# Mutating a minibinder against a CheW-like domain

Our target is a CheW-like domain-containing protein from an unclassified Treponema.

Target sequence: MSGETSSGSVMLVVFAAGDSFMAFDARSVGEVIRVPAITKAYGAPPYVLGVVNLRGRIITVIDLEAKLALNRTEASDPRLLVIEERGGEAVGVYVPALRDVLEVDSSEILPVRADSNGGDADCVIGTLRREDILAAVLDPKRTLAA

Starting minibinder, 70 residues: PSPMERYEAVKRGESPYSTPLELFASLSNDQLRELAEDFKELIRRTGDVDDKVTLAIIMYQIMGNEENGQ

Structure prediction before any mutation:
Amino acid sequence: MSGETSSGSVMLVVFAAGDSFMAFDARSVGEVIRVPAITKAYGAPPYVLGVVNLRGRIITVIDLEAKLALNRTEASDPRLLVIEERGGEAVGVYVPALRDVLEVDSSEILPVRADSNGGDADCVIGTLRREDILAAVLDPKRTLAA
Amino acid sequence: PSPMERYEAVKRGESPYSTPLELFASLSNDQLRELAEDFKELIRRTGDVDDKVTLAIIMYQIMGNEENGQ
Repeated sequence: MSGETSSGSVMLVVFAAGDSFMAFDARSVGEVIRVPAITKAYGAPPYVLGVVNLRGRIITVIDLEAKLALNRTEASDPRLLVIEERGGEAVGVYVPALRDVLEVDSSEILPVRADSNGGDADCVIGTLRREDILAAVLDPKRTLAA
Repeated sequence: PSPMERYEAVKRGESPYSTPLELFASLSNDQLRELAEDFKELIRRTGDVDDKVTLAIIMYQIMGNEENGQ
């Protein structure tokens, strides 16, 4: 049994991104909401859509596909995944569609060599292979780093 | 009543606890374990993906109380 990703199961929030699926560990997700009106933040990087007021908290909204330079997915039913970082600010991650929430064994998440994925894929920490789903599992900290 | 029934009463506003977190703090580790397993089954059976995400978040709050986390 390894330290952190040992024998336990992991709940993954799986969503469409680019031409494929991606996932965050559900422990990183503080809530999911439909996309409210976004207030544009001038001077921010192009992947920042703006801010939203979530019950008095100002949350920066990141377009995940833009942040990772992915192909655009038609936003059939977009959501904000509010990512909560320990000790940090919450960030809203705009995704074009949620797919599922899956309980998986850690053995179903195939590790990815970081040095082989340079550039755009350095935020990918593993690949979920489950029945009909192949999804890149993202590290929220690396994904959201400026 | 079972831990799940007590949780549902909190959701309906029919509990002495105002929030699920207050309930979880009152449960034993065995009860928290039972509740977390019930949540996993509920997530599997629920068709609405938004509900699945919300349930998963709550499940990890339950598991955090089982340990000394949060």

Every structure and outcome we discuss is a model's prediction, and none comes from an experiment.

## Design 1: Tyr60→Trp

We begin with Tyr60→Trp, in the binder's fourth helix, and predicted binding is greatly reduced relative to the starting design, our running best.

The tyrosine lies against target Met11, Ala26 and Arg27 and makes a hydrogen bond to the backbone of Met11. With tryptophan, the binder can no longer be placed reliably. The larger ring may not fit, and it probably cannot reproduce that hydrogen bond.

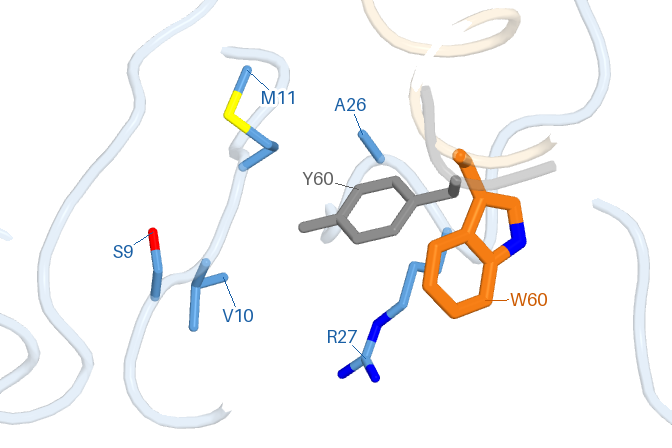
Tyr60→Trp near target Met11, Ala26 and Arg27, with the old side chain gray, the new one orange and target residues blue. Here and below, any dashes link polar atoms that lie close in one sampled model; the description keeps to bonds found in a majority of the models.

## Design 2: Lys52→Phe + Tyr60→Gln

Next comes Lys52→Phe + Tyr60→Gln, and predicted affinity falls steeply.

Binder Lys52, also in helix 4, forms a salt bridge with target Asp100 and rests against Val101. Phenylalanine has no charge to offer, while glutamine at 60 gives up the aromatic ring. No convincing complex emerges, and either loss could be responsible.

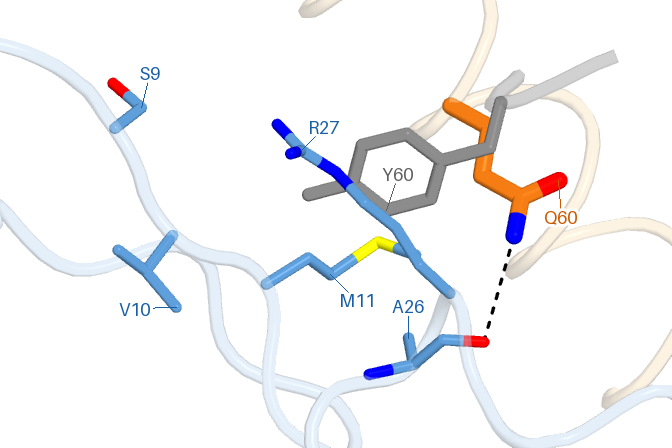
Tyr60→Gln beside target Met11, Ala26 and Arg27.

## Design 3: Lys52→Ile + Tyr60→Met

At the same positions, Lys52→Ile + Tyr60→Met is far inferior by the score.

Both new side chains are hydrophobic, but isoleucine cannot pair with target Asp100, and methionine lacks the ring and hydroxyl that tyrosine presents near target Met11. The binding mode becomes uncertain. Hydrophobicity alone seems insufficient at one or both sites.

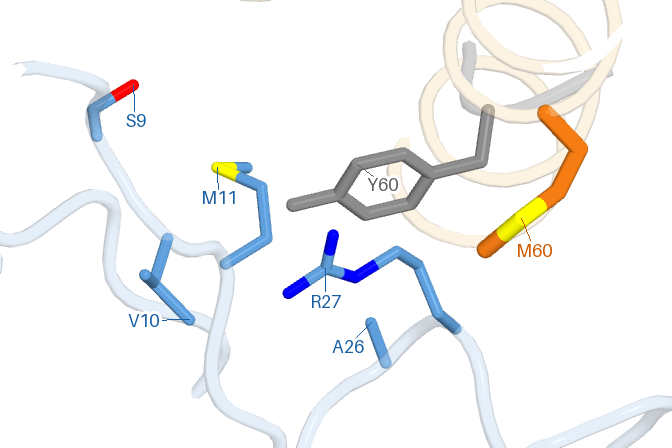
Tyr60→Met, superimposed on the earlier design's pose, with target Met11, Ala26 and Arg27.

## Design 4: Val49→Thr

Val49→Thr is predicted to destabilize the complex severely.

Early in helix 4, this valine sits against target Leu98 and Asp100. Threonine has nearly the same shape, with a hydroxyl replacing a methyl, yet the model finds no dependable pose for it. A plausible reason is the cost of removing that hydroxyl from water without giving it a new partner.

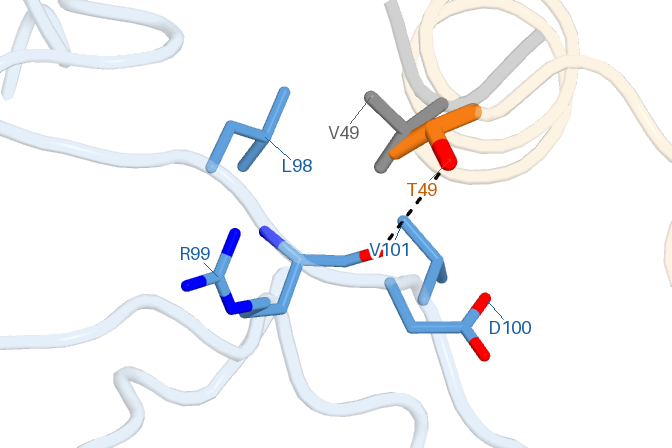
Val49→Thr alongside target Leu98, Arg99, Asp100 and Val101.

## Design 5: Val53→Leu

One helical turn along, Val53→Leu sharply reduces predicted binding.

The valine nestles among target Val13, Val32 and Val101, a hydrophobic patch formed by strands. Leucine suits that chemistry, but it is longer and branches farther out, and its complex is poorly defined. We can infer that the patch has little spare room.

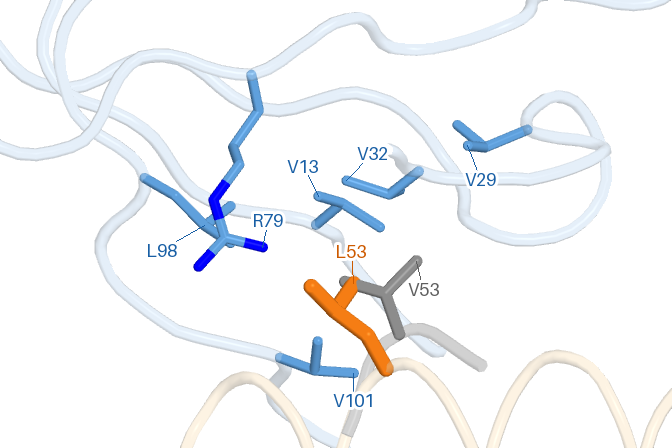
Val53→Leu among target Val13, Val32, Leu98 and Val101.

## Design 6: Lys52→Arg + Ala56→Thr

With Lys52→Arg + Ala56→Thr, predicted affinity falls far below that of the running best.

Arginine keeps the charge that pairs with target Asp100, though its geometry differs. Binder Ala56 only grazes target Met11, Ala26 and Val101, and threonine adds a branch that is bulkier and less comfortable in a helix. We get no trustworthy pose and cannot separate the two effects.

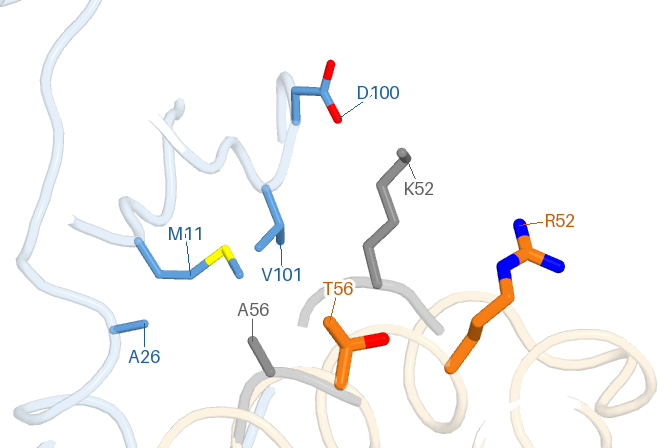
Lys52→Arg + Ala56→Thr facing target Met11, Ala26, Asp100 and Val101.

## Design 7: Tyr60→Phe

Now take Tyr60→Phe: predicted binding is greatly reduced.

Phenylalanine retains the ring that lies against target Met11, Ala26 and Arg27, and still the binder loses its well-defined placement. Only the hydroxyl has gone, which suggests that its hydrogen bonding, probably to the Met11 backbone, helps anchor the helix.

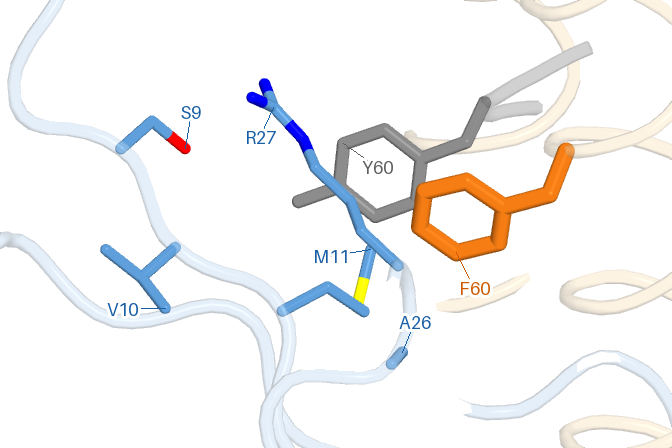
Tyr60→Phe next to target Met11, Ala26 and Arg27.

## Design 8: Arg44→Ile

Moving to helix 3, we find that Arg44→Ile is inferior by the score.

The arginine forms a salt bridge with target Glu103, whereas isoleucine makes no lasting contact. Neighbouring binder Ile43 also loses its packing against target Met11, so the charge pair may help hold this helix against the target.

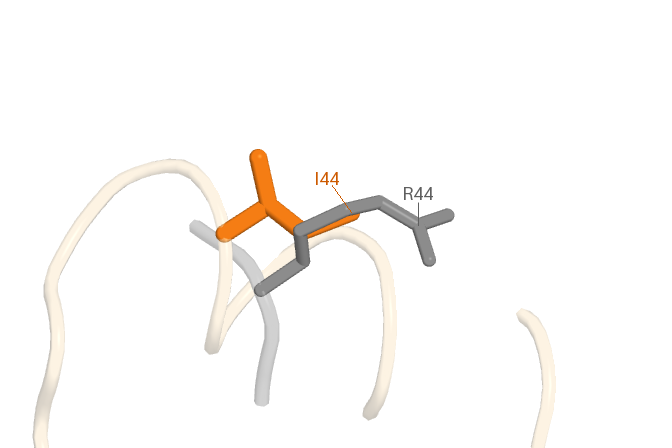
Arg44→Ile, with the old binder superimposed on the new pose and no target residue near enough to draw.

## Design 9: Lys40→Arg

In the same helix, Lys40→Arg leaves predicted binding essentially unchanged.

The lysine both leans against target Glu103 and forms a salt bridge with it. Arginine keeps the bridge without the packing, so either positive residue appears adequate. The starting design remains the running best.

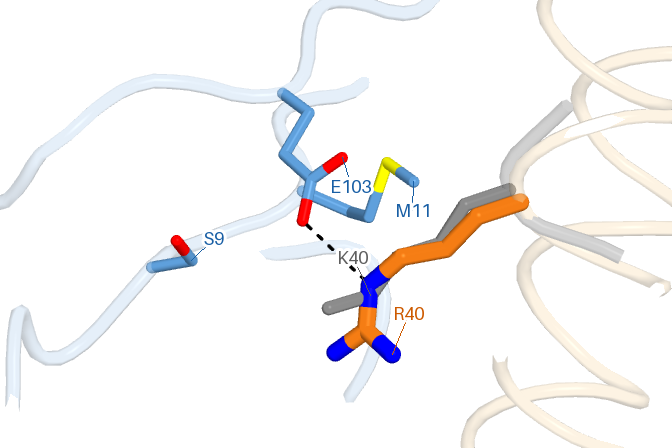
Lys40→Arg with target Ser9, Met11 and Glu103.

## Design 10: Ala56→Trp

Back in helix 4, Ala56→Trp is predicted to destabilize the complex strongly.

Alanine makes only glancing contact with target Met11, Ala26 and Val101, but light contact need not mean an empty pocket. Tryptophan yields no credible pose, probably because its bulk prevents the helix from lying flat.

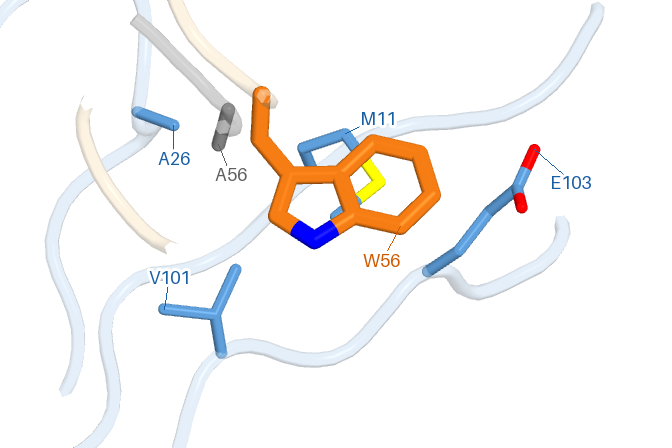
Ala56→Trp near target Met11, Ala26, Val101 and Glu103.

## Design 11: Val53→Ile + Tyr60→Trp

For Val53→Ile + Tyr60→Trp, predicted affinity falls sharply.

Isoleucine adds a carbon where valine meets target Val13, Val32 and Val101, and tryptophan replaces the tyrosine bonded to target Met11. The binder's position is left in doubt. Since Tyr60→Trp does that alone, we learn little about isoleucine at 53.

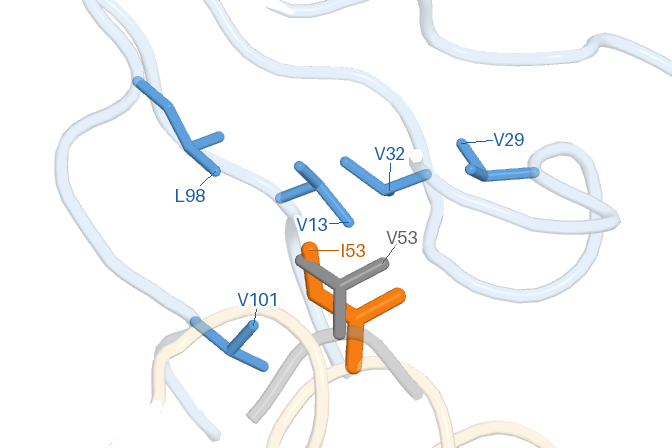
Val53→Ile among target Val13, Val32 and Val101.

## Design 12: Ser18→Glu + Ser26→Ala

With Ser18→Glu + Ser26→Ala, predicted binding is improved.

Position 18 lies in a binder loop and position 26 in helix 2. Neither consistently touches the target before or after, so contacts do not explain the gain. Alanine may favor the helix, or glutamate may help through longer-range electrostatics. We carry both forward in the new running best.

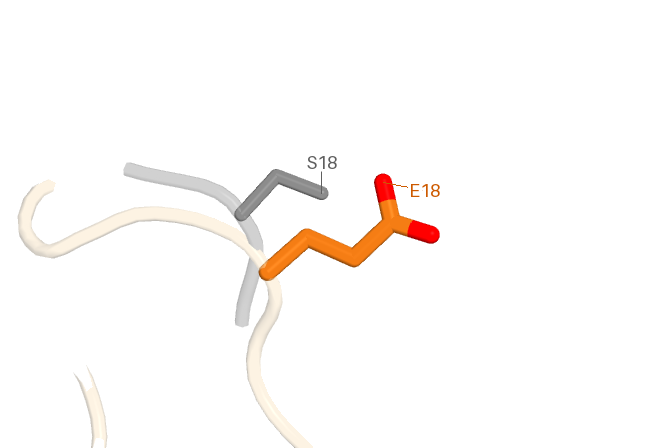
Ser18→Glu, with no target residue close enough to show.

## Design 13: Tyr7→Trp + Lys11→Met

On that background, Tyr7→Trp + Lys11→Met is inferior by the score.

Both positions are in helix 1, and neither the old nor the new side chains engage the target persistently. The contacts offer no explanation, and we keep Design 12.

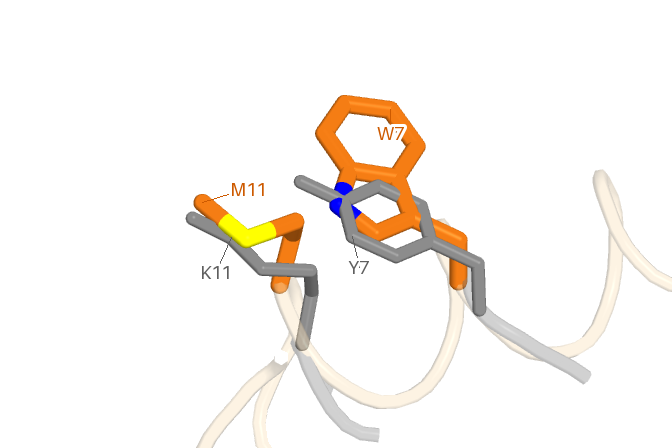
Tyr7→Trp + Lys11→Met, with no target residue within drawing range.

## Design 14: Asp48→Glu

Asp48→Glu lengthens a side chain in the loop before helix 4, and predicted affinity rises greatly.

Aspartate has no stable contact, while glutamate just brushes target Arg34 and Arg79. The binder also shifts its pose. Its Val10 gains a backbone hydrogen bond to target Arg55, and its Lys11 gains a salt bridge with target Glu31, although it approaches the like charge of Arg55. Meanwhile, binder Lys40 loses its hold on target Glu103.

The benefit may therefore owe more to the repositioning than to the glutamate's own contacts. This design becomes the running best.

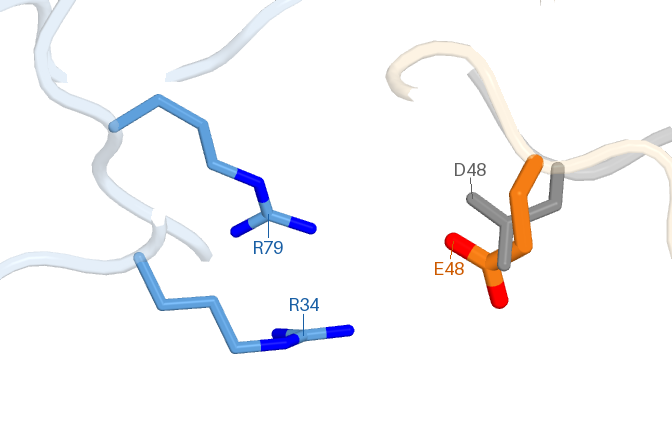
Asp48→Glu near target Arg34 and Arg79.

## Design 15: Leu21→Ile

After Leu21→Ile, in helix 2, predicted binding is about the same.

In the running best, leucine touches target Gly30 and Glu84. Isoleucine keeps only the Gly30 contact, which suggests that touching Glu84 contributes little. Leucine stays.

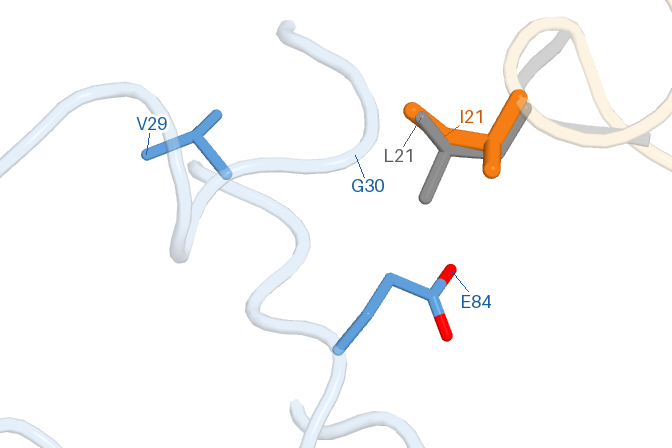
Leu21→Ile beside target Val29, Gly30 and Glu84.

## Design 16: Pro20→Trp + Met59→Ala

Pro20→Trp + Met59→Ala is predicted to destabilize the complex greatly.

Binder Pro20, in helix 2, rests against target Glu31, and Met59, in helix 4, against target Met11. The mutant has no reliable pose. Tryptophan may crowd the first site, or alanine may leave a gap at the second, and we keep neither.

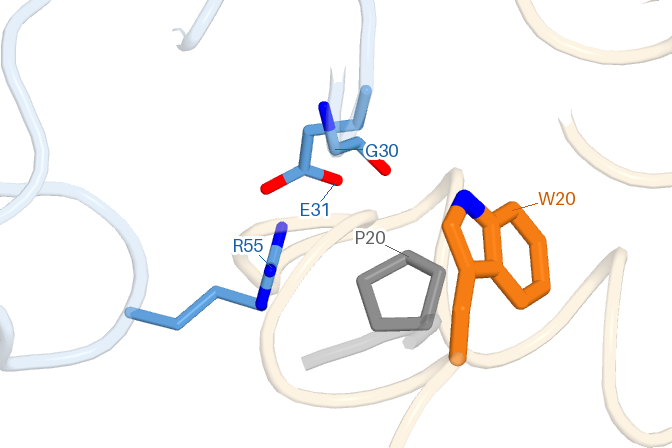
Pro20→Trp, superimposed on the earlier design's pose, with target Gly30, Glu31 and Arg55.

## Design 17: Glu18→Val

With Glu18→Val, predicted binding is sharply reduced.

In the shifted pose of the running best, this loop glutamate lies along target Arg57, forms a salt bridge with it, and makes a backbone hydrogen bond to target Arg55. Valine gives no clear binding mode, plausibly because the charge pair is gone. A position with no consistent contact in Design 12 now belongs to the interface.

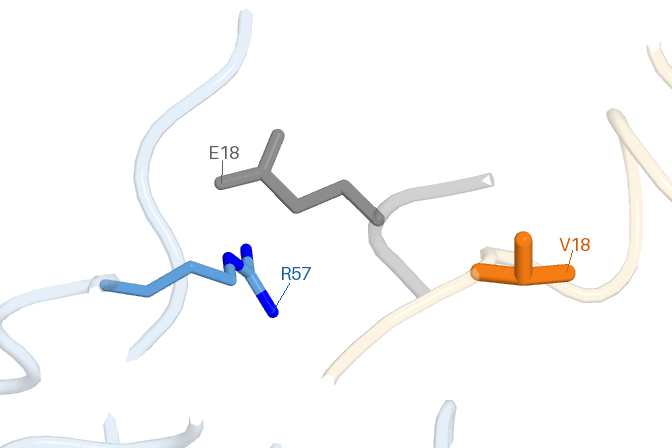
Glu18→Val, superimposed on the earlier design's pose, with target Arg57.

## Ser18→Glu + Ser26→Ala + Asp48→Glu

The best design overall is Design 14, which carries these three mutations. It is far superior to the start by the score, and its interface is predicted with confidence.

Final sequence: PSPMERYEAVKRGESPYETPLELFAALSNDQLRELAEDFKELIRRTGEVDDKVTLAIIMYQIMGNEENGQ

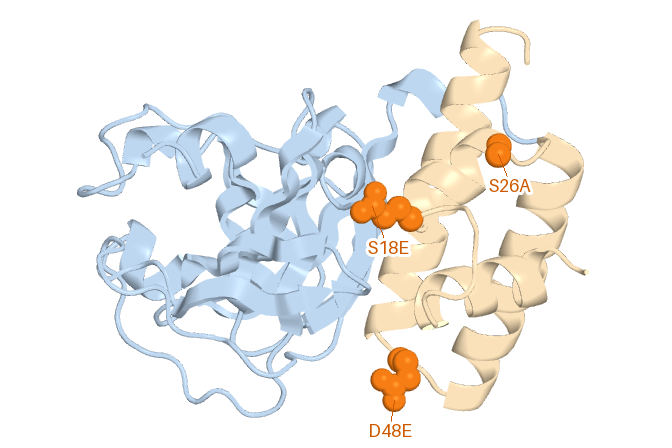
The whole final complex, with the target pale blue, the binder pale orange and side chains that differ from the start as orange spheres.

So what does this target want from a binder? The predictions favor a closely fitted helix 4. Binder Val49 and Val53 supply compact hydrophobic side chains, Ala56 stays small, and Tyr60 offers both a ring and a hydroxyl, with hydrogen bonds to target Met11 and Asp25 in the final model. Binder Ile57 and Met59 extend the packing, though neither is tested alone.

Around that core, the predictions favor complementary charges. Binder Glu18 pairs with target Arg57, Asp50 with target Arg79, Lys52 with target Asp100, and Lys11 with target Glu31. Of these, only Glu18 is probed by a single mutation. Glutamate is preferred to aspartate at binder position 48, and in the starting pose arginine is preferred to isoleucine at 44. Positions 21 and 40 each tolerate a close substitute.

The changes to avoid, according to the predictions, are a polar group at binder position 49, a longer side chain at 53, a bulky one at 56, replacement of the tyrosine at 60 and, in the final pose, a hydrophobic residue in place of Glu18. Every design that alters helix 4 has much lower predicted affinity, and the gains come from mutations outside it.